Q: A loop tyrosine sits in this site on the target, a 3-keto-disaccharide hydrolase domain-containing protein. How does the nanobody meet it?

Target: MDDRKLLESGPRSKRLFTNFALHVEFLLPFKPEGRGQDRANSGVYLQDRYEVQVLDSFGLKGLNNECGAIYGKTAPSVNMCFPPLQWQTYDANFQAAQFNGDGKKIKNALVTLRHNGVIVLDRVEINGPTGGGKPESPAGGAIQLQGHGNPVFYRNIWIVPKD

Starting nanobody: QVQLQESGGGLEQPGGSLRLSCATSGVTYNILDIGWYRQAPGKQRELVATFLKGIIPKYADFVEGRFTISRDNAKNTVYLQMNGLRPEDTAVYYCHAEEATRIPGKNIDYWGQGTQVTVSS

The predicted pose of the binder on its target:
Amino acid sequence: MDDRKLLESGPRSKRLFTNFALHVEFLLPFKPEGRGQDRANSGVYLQDRYEVQVLDSFGLKGLNNECGAIYGKTAPSVNMCFPPLQWQTYDANFQAAQFNGDGKKIKNALVTLRHNGVIVLDRVEINGPTGGGKPESPAGGAIQLQGHGNPVFYRNIWIVPKD
Amino acid sequence: QVQLQESGGGLEQPGGSLRLSCATSGVTYNILDIGWYRQAPGKQRELVATFLKGIIPKYADFVEGRFTISRDNAKNTVYLQMNGLRPEDTAVYYCHAEEATRIPGKNIDYWGQGTQVTVSS
């Protein structure tokens, strides 16, 4: 079985962003037969590089592969995930990685994330792309909502450039 | 406790095929990635193919469509179908899993013992 087809890219912003504030609302489907990462898996990619995990993590430990995490890198400080079929919010403040004139990274990207109003990532440095992310560069990047074969609904997406 | 056991390596001719198997036990919903790495003599271990998030196949560029990662959850086995083998594919192939954590920098890597793939030149 090849799961790639179920996890192809979803909607992607036409504009590219460097520093920004992001608001997004999402609704997780009820998937009673799902296990682990198969439970309503989606993601919000910052600059196509860094995935903020979207997952039905209600009642779980808040691991670095669960809702509110920078996937595989930083767990949320507290699990603020609501049960499925309830609208949830992410509010992110993002500062892009910085590069010198030789193209060498001199500062990591930085993110603060509020999940349902509560800070779960507080000025977290991201040391490189998450697993499905594009390489880091001085260029801006898109905001992308990634689908993984689960019908996660998104609404009220707005992005405020902060450069 | 995650345990990984590879099999299916061997000697093959250029252009031939092999299917590697990784029997898994203790694999939980806490796995970030599971897949295959390889290491040729004198070289660093490198990614071949993995399931990102346990579900999304990702391949190294050198695979060039020749290998396919798959899994059978009923048998707790991850496979690597290797077609169009080349002498440069000669290496020890390792099954690998990375386990999620709450502590930054403390993800846990599990490795199998490896299985030798040799492609004659």

A: All structures and outcomes here are model predictions, plausible but unmeasured. Binder L32 and K53 both touch that tyrosine, target Y71, and K53 forms a salt bridge with target E51. In the binder's CDR3 loop, T101 and R102 hydrogen-bond to target backbone. Numbering is sequential along each chain, not an antibody scheme.

Q: With that as the baseline, does I55L+I56M help or harm predicted binding?

A: Neither, really, so the baseline stays. L55 still meets target N41, while M56 gives up target H148 at no evident cost.

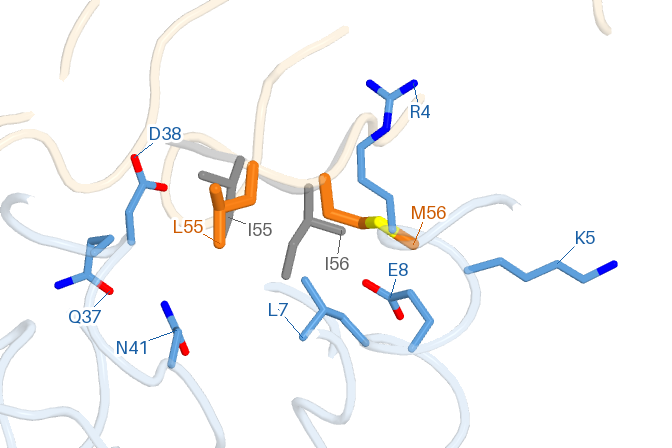
I55L+I56M, with old side chains gray, new ones orange, and target residues including Q37 and N41 blue. Throughout, dashed lines are the polar contacts of just the one model drawn; the description keeps to bonds found in a majority of the models.

Q: What's the predicted effect of L32F+I55V+I56R+T101S on binding?

A: Strongly negative. The model cannot place the binder reliably. L32 normally rests against target N65, Y71 and G72, where a phenyl ring may be too bulky, but any of the edits could contribute.

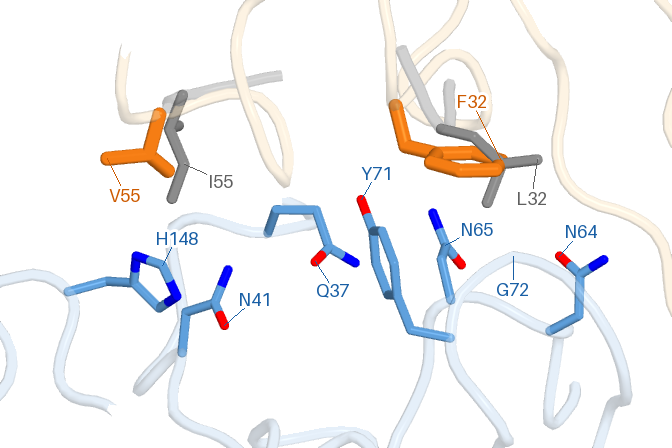
L32F+I55V near target N41, N65, Y71 and G72.

Q: Claim: Y29H+I56M and the baseline are predicted to bind about equally. True or false?

A: True, and neither edit is kept. The smaller H29 retains target G36 but misses R35, and M56 only grazes the target.

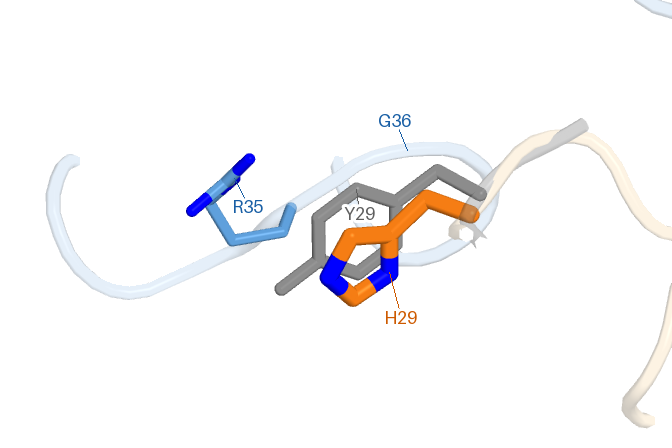
Y29H beside target R35 and G36.

Q: Is L52F+I103E expected to help or harm binding?

A: It helps, and becomes the baseline. L52 touches target G131; F52 also reaches target Y71, plausibly a favorable meeting of aromatic rings. Neither residue at 103 makes steady contact, though the new charge could matter.

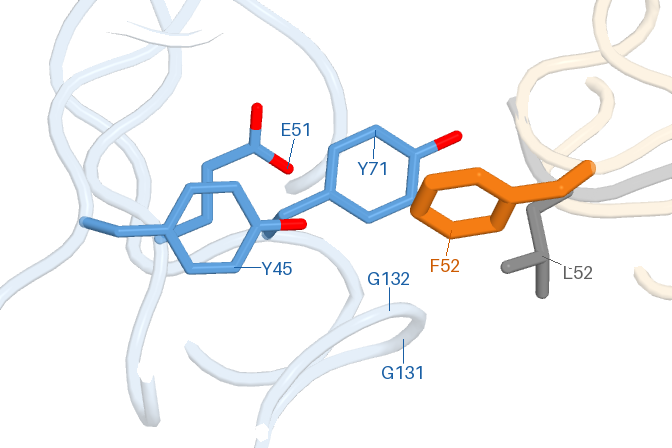
L52F near target Y71 and G131.

Q: What does Y29F+F52A+T101S+R102G do to modelled binding?

A: The effect is very negative, with no dependable placement. The edits remove both the ring against target Y71 and the arginine that bonds to the backbone of target K61, G62, P76 and S77. Either loss could be costly.

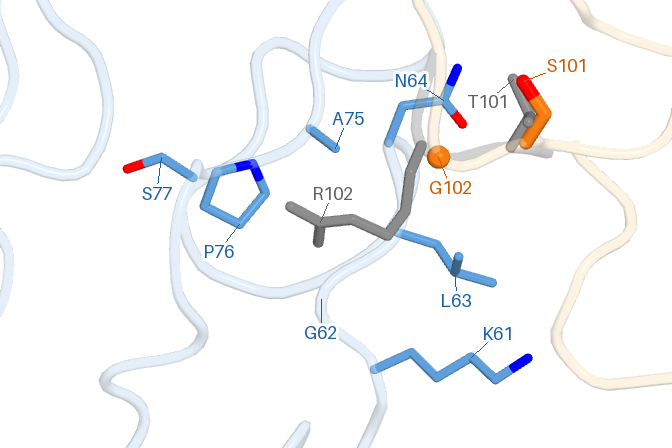
R102G+T101S near target G62, N64 and P76.

Q: True or false: L32T+F52H matches the baseline in predicted binding?

A: False; it is far worse, and no convincing complex emerges. Both hydrophobic neighbors of target Y71 become more polar, which probably suits its ring poorly.

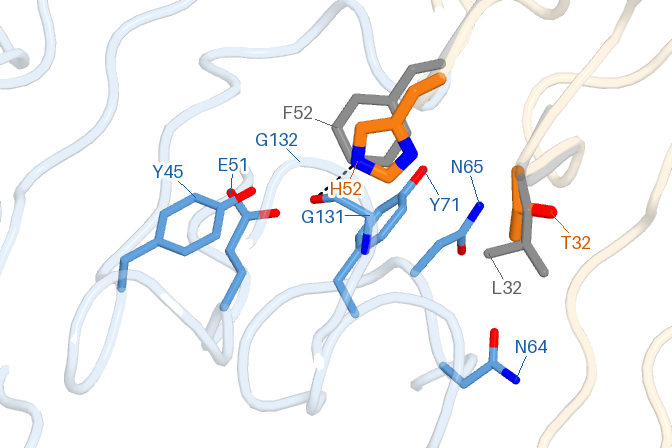
F52H+L32T around target N65, Y71 and G131.

Q: Tell me plainly whether D33E+I56T+K58M+K106E helps or harms predicted binding.

A: It helps, and all are carried forward. T56 replaces a nonpolar contact with target H148 by a hydrogen bond, and M58 settles against target G132, which K58 only brushes. F52 also gains target H148, and binder I31 a backbone bond to target N65. Positions 33 and 106 make no steady contact before or after, and no edit earns sole credit.

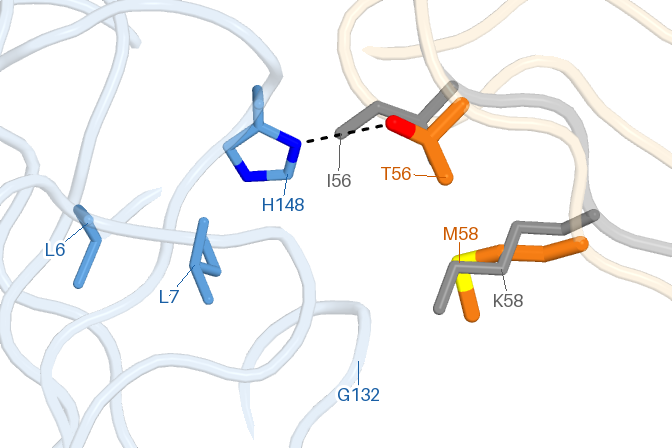
I56T+K58M with target G132 and H148.

Q: What's the computed effect of T101N+P104A?

A: Positive, making this the baseline. Unlike proline, alanine has a backbone NH to donate, and A104 turns a glancing touch on target K73 into a backbone-to-backbone bond. N101 keeps the backbone bonds to target N64. R102 gains a backbone bond with target A75 but loses target K61 and L63, and I31 loses its bond to target N65.

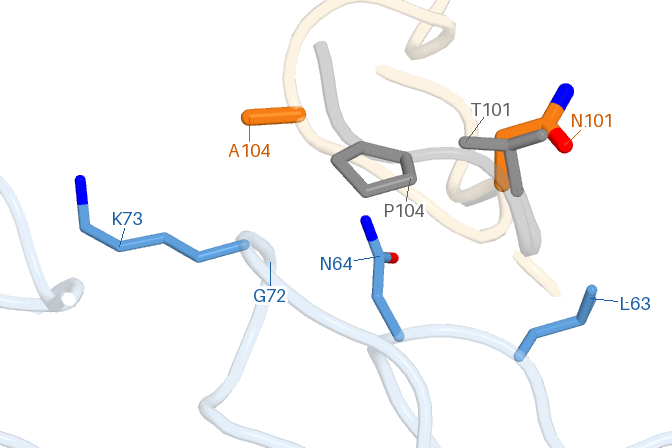
T101N+P104A beside target N64 and K73.

Q: Claim: L32W+M58I leaves expected binding about the same. True?

A: False; it is much worse, with no trustworthy binding position. M58 only skims target G132 in this baseline, so the likelier cause is tryptophan crowding leucine's place by target Y71.

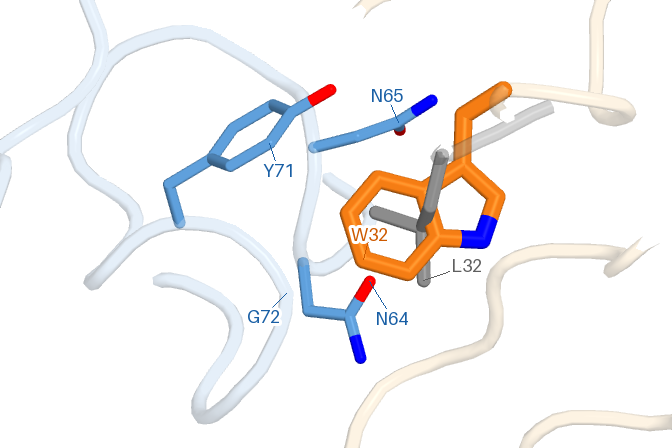
L32W near target N65, Y71 and G72.

Q: Does A100P+E103I help or harm in the model?

A: It harms. P100 keeps target N65 and adds L63, but I103 loses the contact E103 now makes with target T74. R102 trades target A75 for K61 and L63, suggesting that the loop sits differently.

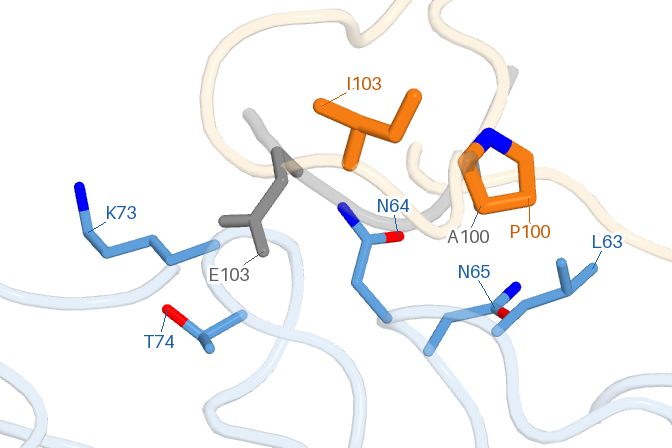
A100P+E103I with target L63, N65 and T74.

Q: What's the predicted effect of N30D+F52W+A100L+A104I?

A: Sharply negative. D30 loosens from target L63, W52 loses target H148, and I104 leaves target K73. L100 shifts from target N65 to L63 and N64, while the backbone bonds of binder L32 and N101 disappear. The added bulk may prevent a close approach.

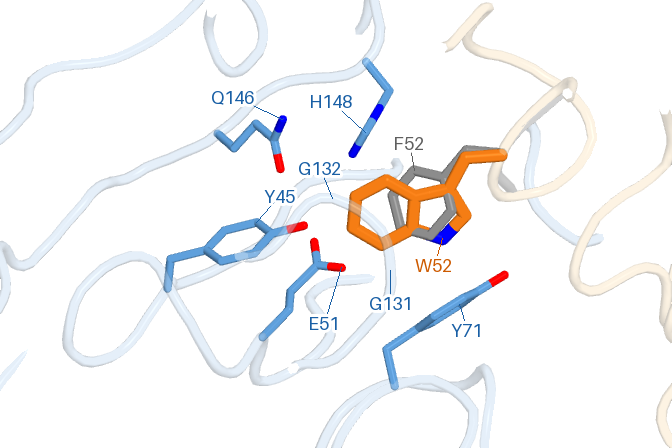
F52W among target Y71, G131 and H148.

Q: Claim: K53H+R102Y binds about as well as the baseline in the model. True or false?

A: False; predicted binding is far worse, and the placement is uncertain. Histidine is shorter than lysine and mostly neutral, so it probably cannot keep the salt bridge to target E51 or the bonds to target N41, S42, Q53 and H148. Losing R102 may add to the damage.

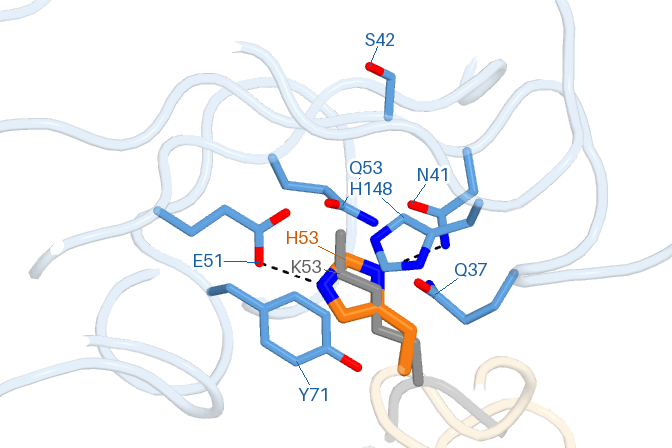
K53H among target N41, E51, Q53 and Y71.

Q: Does L32E+A100L help or harm computed binding?

A: It harms greatly. E32 hydrogen-bonds to target Y71 but loses N65 and G72, perhaps because a charge is unwelcome in leucine's place. L100 still touches target N65, yet the binder shifts, and CDR3 loses bonds to the backbone of target G62, N64 and A75.

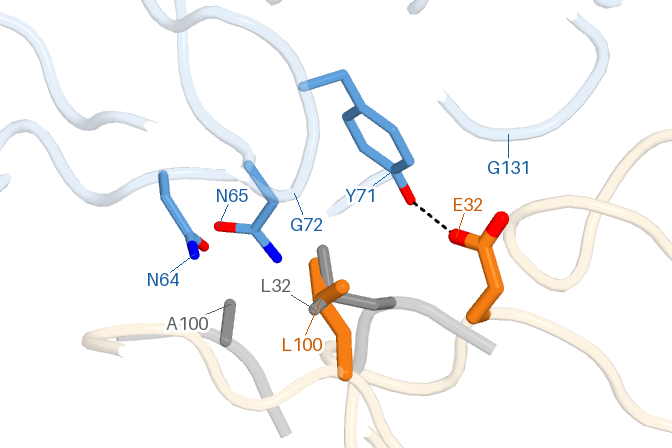
L32E+A100L near target N65, Y71 and G72.

Q: And the modelled effect of Y29I+F52N+R102Y+A104P?

A: Heavily negative. I29 loses target R35, and N52 hardly reaches target Y71. Y102 lies against target L63 and A75 without arginine's hydrogen bonds, and P104 forfeits the bond to target K73.

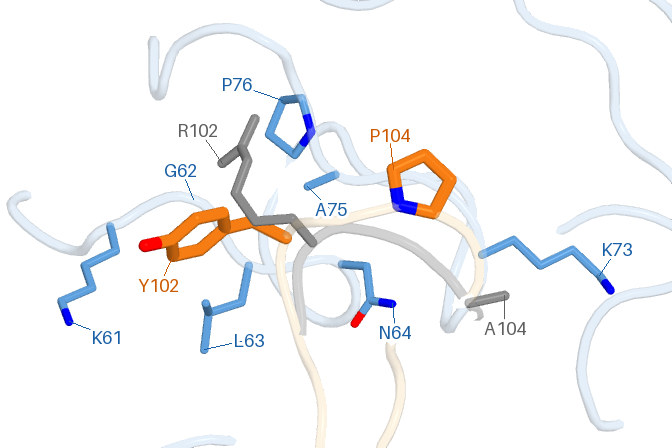
R102Y+A104P near target L63, K73 and A75.

Q: True or false: F52H+A104P and the baseline have similar predicted affinity?

A: False; this design is far worse. H52 keeps target Y71 and G131 but loses H148, while P104 touches target K73 without bonding. Earlier baselines also carry proline, so the more polar ring may account for part of the drop.

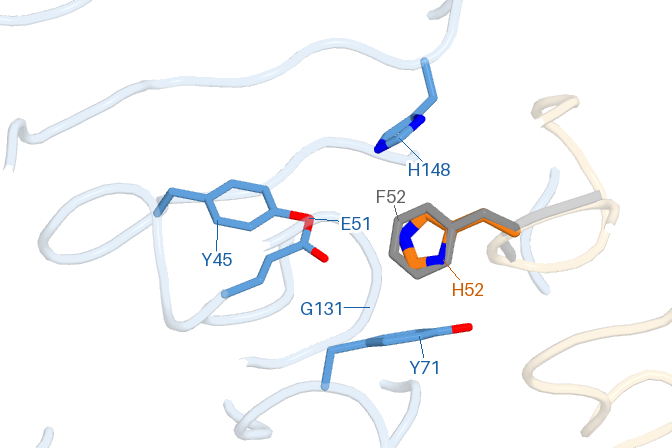
F52H with target Y71, G131 and H148.

Q: Is A100I+R102P predicted to help or harm?

A: To harm, badly. P102 touches only target L63, with arginine's bonds gone. I100 moves from target N65 to L63 and N64, and N101 loses its backbone bonds to target N64. A new bond from K53 to target Q146 evidently does not compensate.

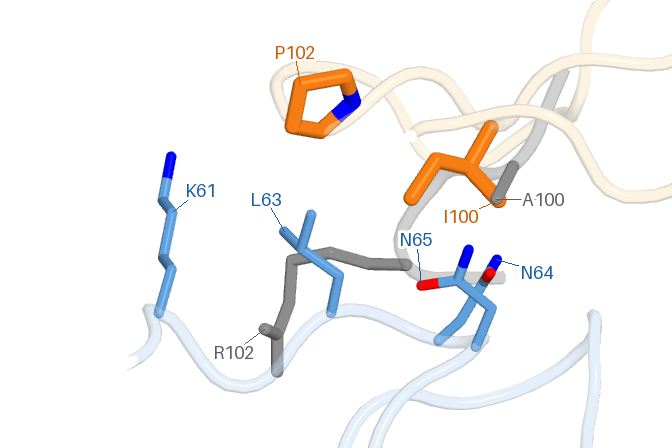
R102P+A100I near target L63, N64 and N65, with the old binder laid onto the new pose.

Q: What's the expected effect of I31L+R102Y on binding?

A: Very negative. L31 gains a backbone bond to target N65, which I31 only grazes. Y102, however, rests on target G62 and L63 without hydrogen bonds, and N101 and A104 lose their backbone bonds too. Arginine may help hold that whole loop in place.

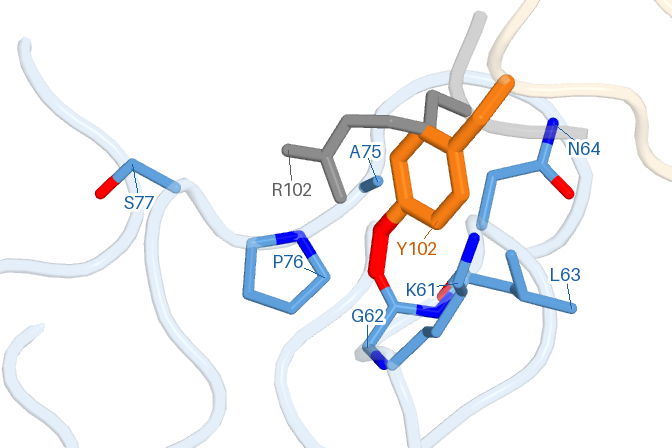
R102Y near target G62, L63, A75 and P76.

Q: Claim: Y29F+L32Q equals the baseline in computed binding. True or false?

A: False; it is much worse. F29 keeps target R35 and G36, and Q32 keeps target N65 and Y71 but loses G72. Farther off, R102 loses target A75 and A104 its bond to target K73. The small local changes do not readily explain so large a drop.

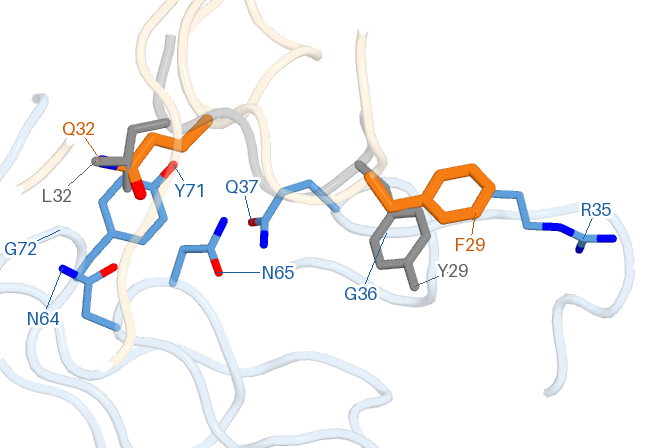
L32Q+Y29F with target R35, G36, N65 and Y71.

Q: Which design is best overall?

A: The one carrying D33E+L52F+I56T+K58M+T101N+I103E+P104A+K106E. It is predicted to bind far better than the start, with a confidently modelled interface.

Its sequence: QVQLQESGGGLEQPGGSLRLSCATSGVTYNILEIGWYRQAPGKQRELVATFFKGITPMYADFVEGRFTISRDNAKNTVYLQMNGLRPEDTAVYYCHAEEANREAGENIDYWGQGTQVTVSS

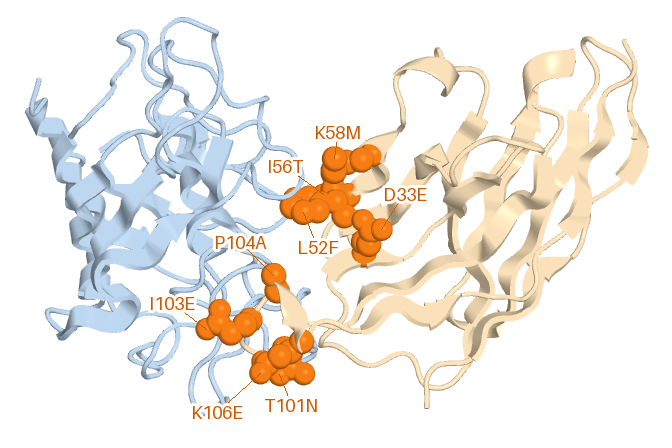
The whole final complex, with the target pale blue, the binder pale orange, and side chains that differ from the start as orange spheres.

Q: What does this target want from a binder?

A: The predictions favor hydrophobic side chains of moderate size around target Y71: leucine at binder position 32 and phenylalanine at 52. Beside them, they favor a long, positive K53 reaching target E51, and a small hydrogen-bonding T56 by target H148. In CDR3 they favor close backbone pairing: a small A100, N101 along target N64, R102 bonding to target G62, A75 and P76, E103 by target T74, and A104 against target K73.

Binder positions 29 and 55 appear to tolerate modest changes. The predictions argue against aromatic or polar replacements at 32, small, polar or oversized ones at 52, bulk at 100, proline at 100, 102 or 104, and giving up K53 or R102. Because every design combines edits, each of these preferences remains an inference.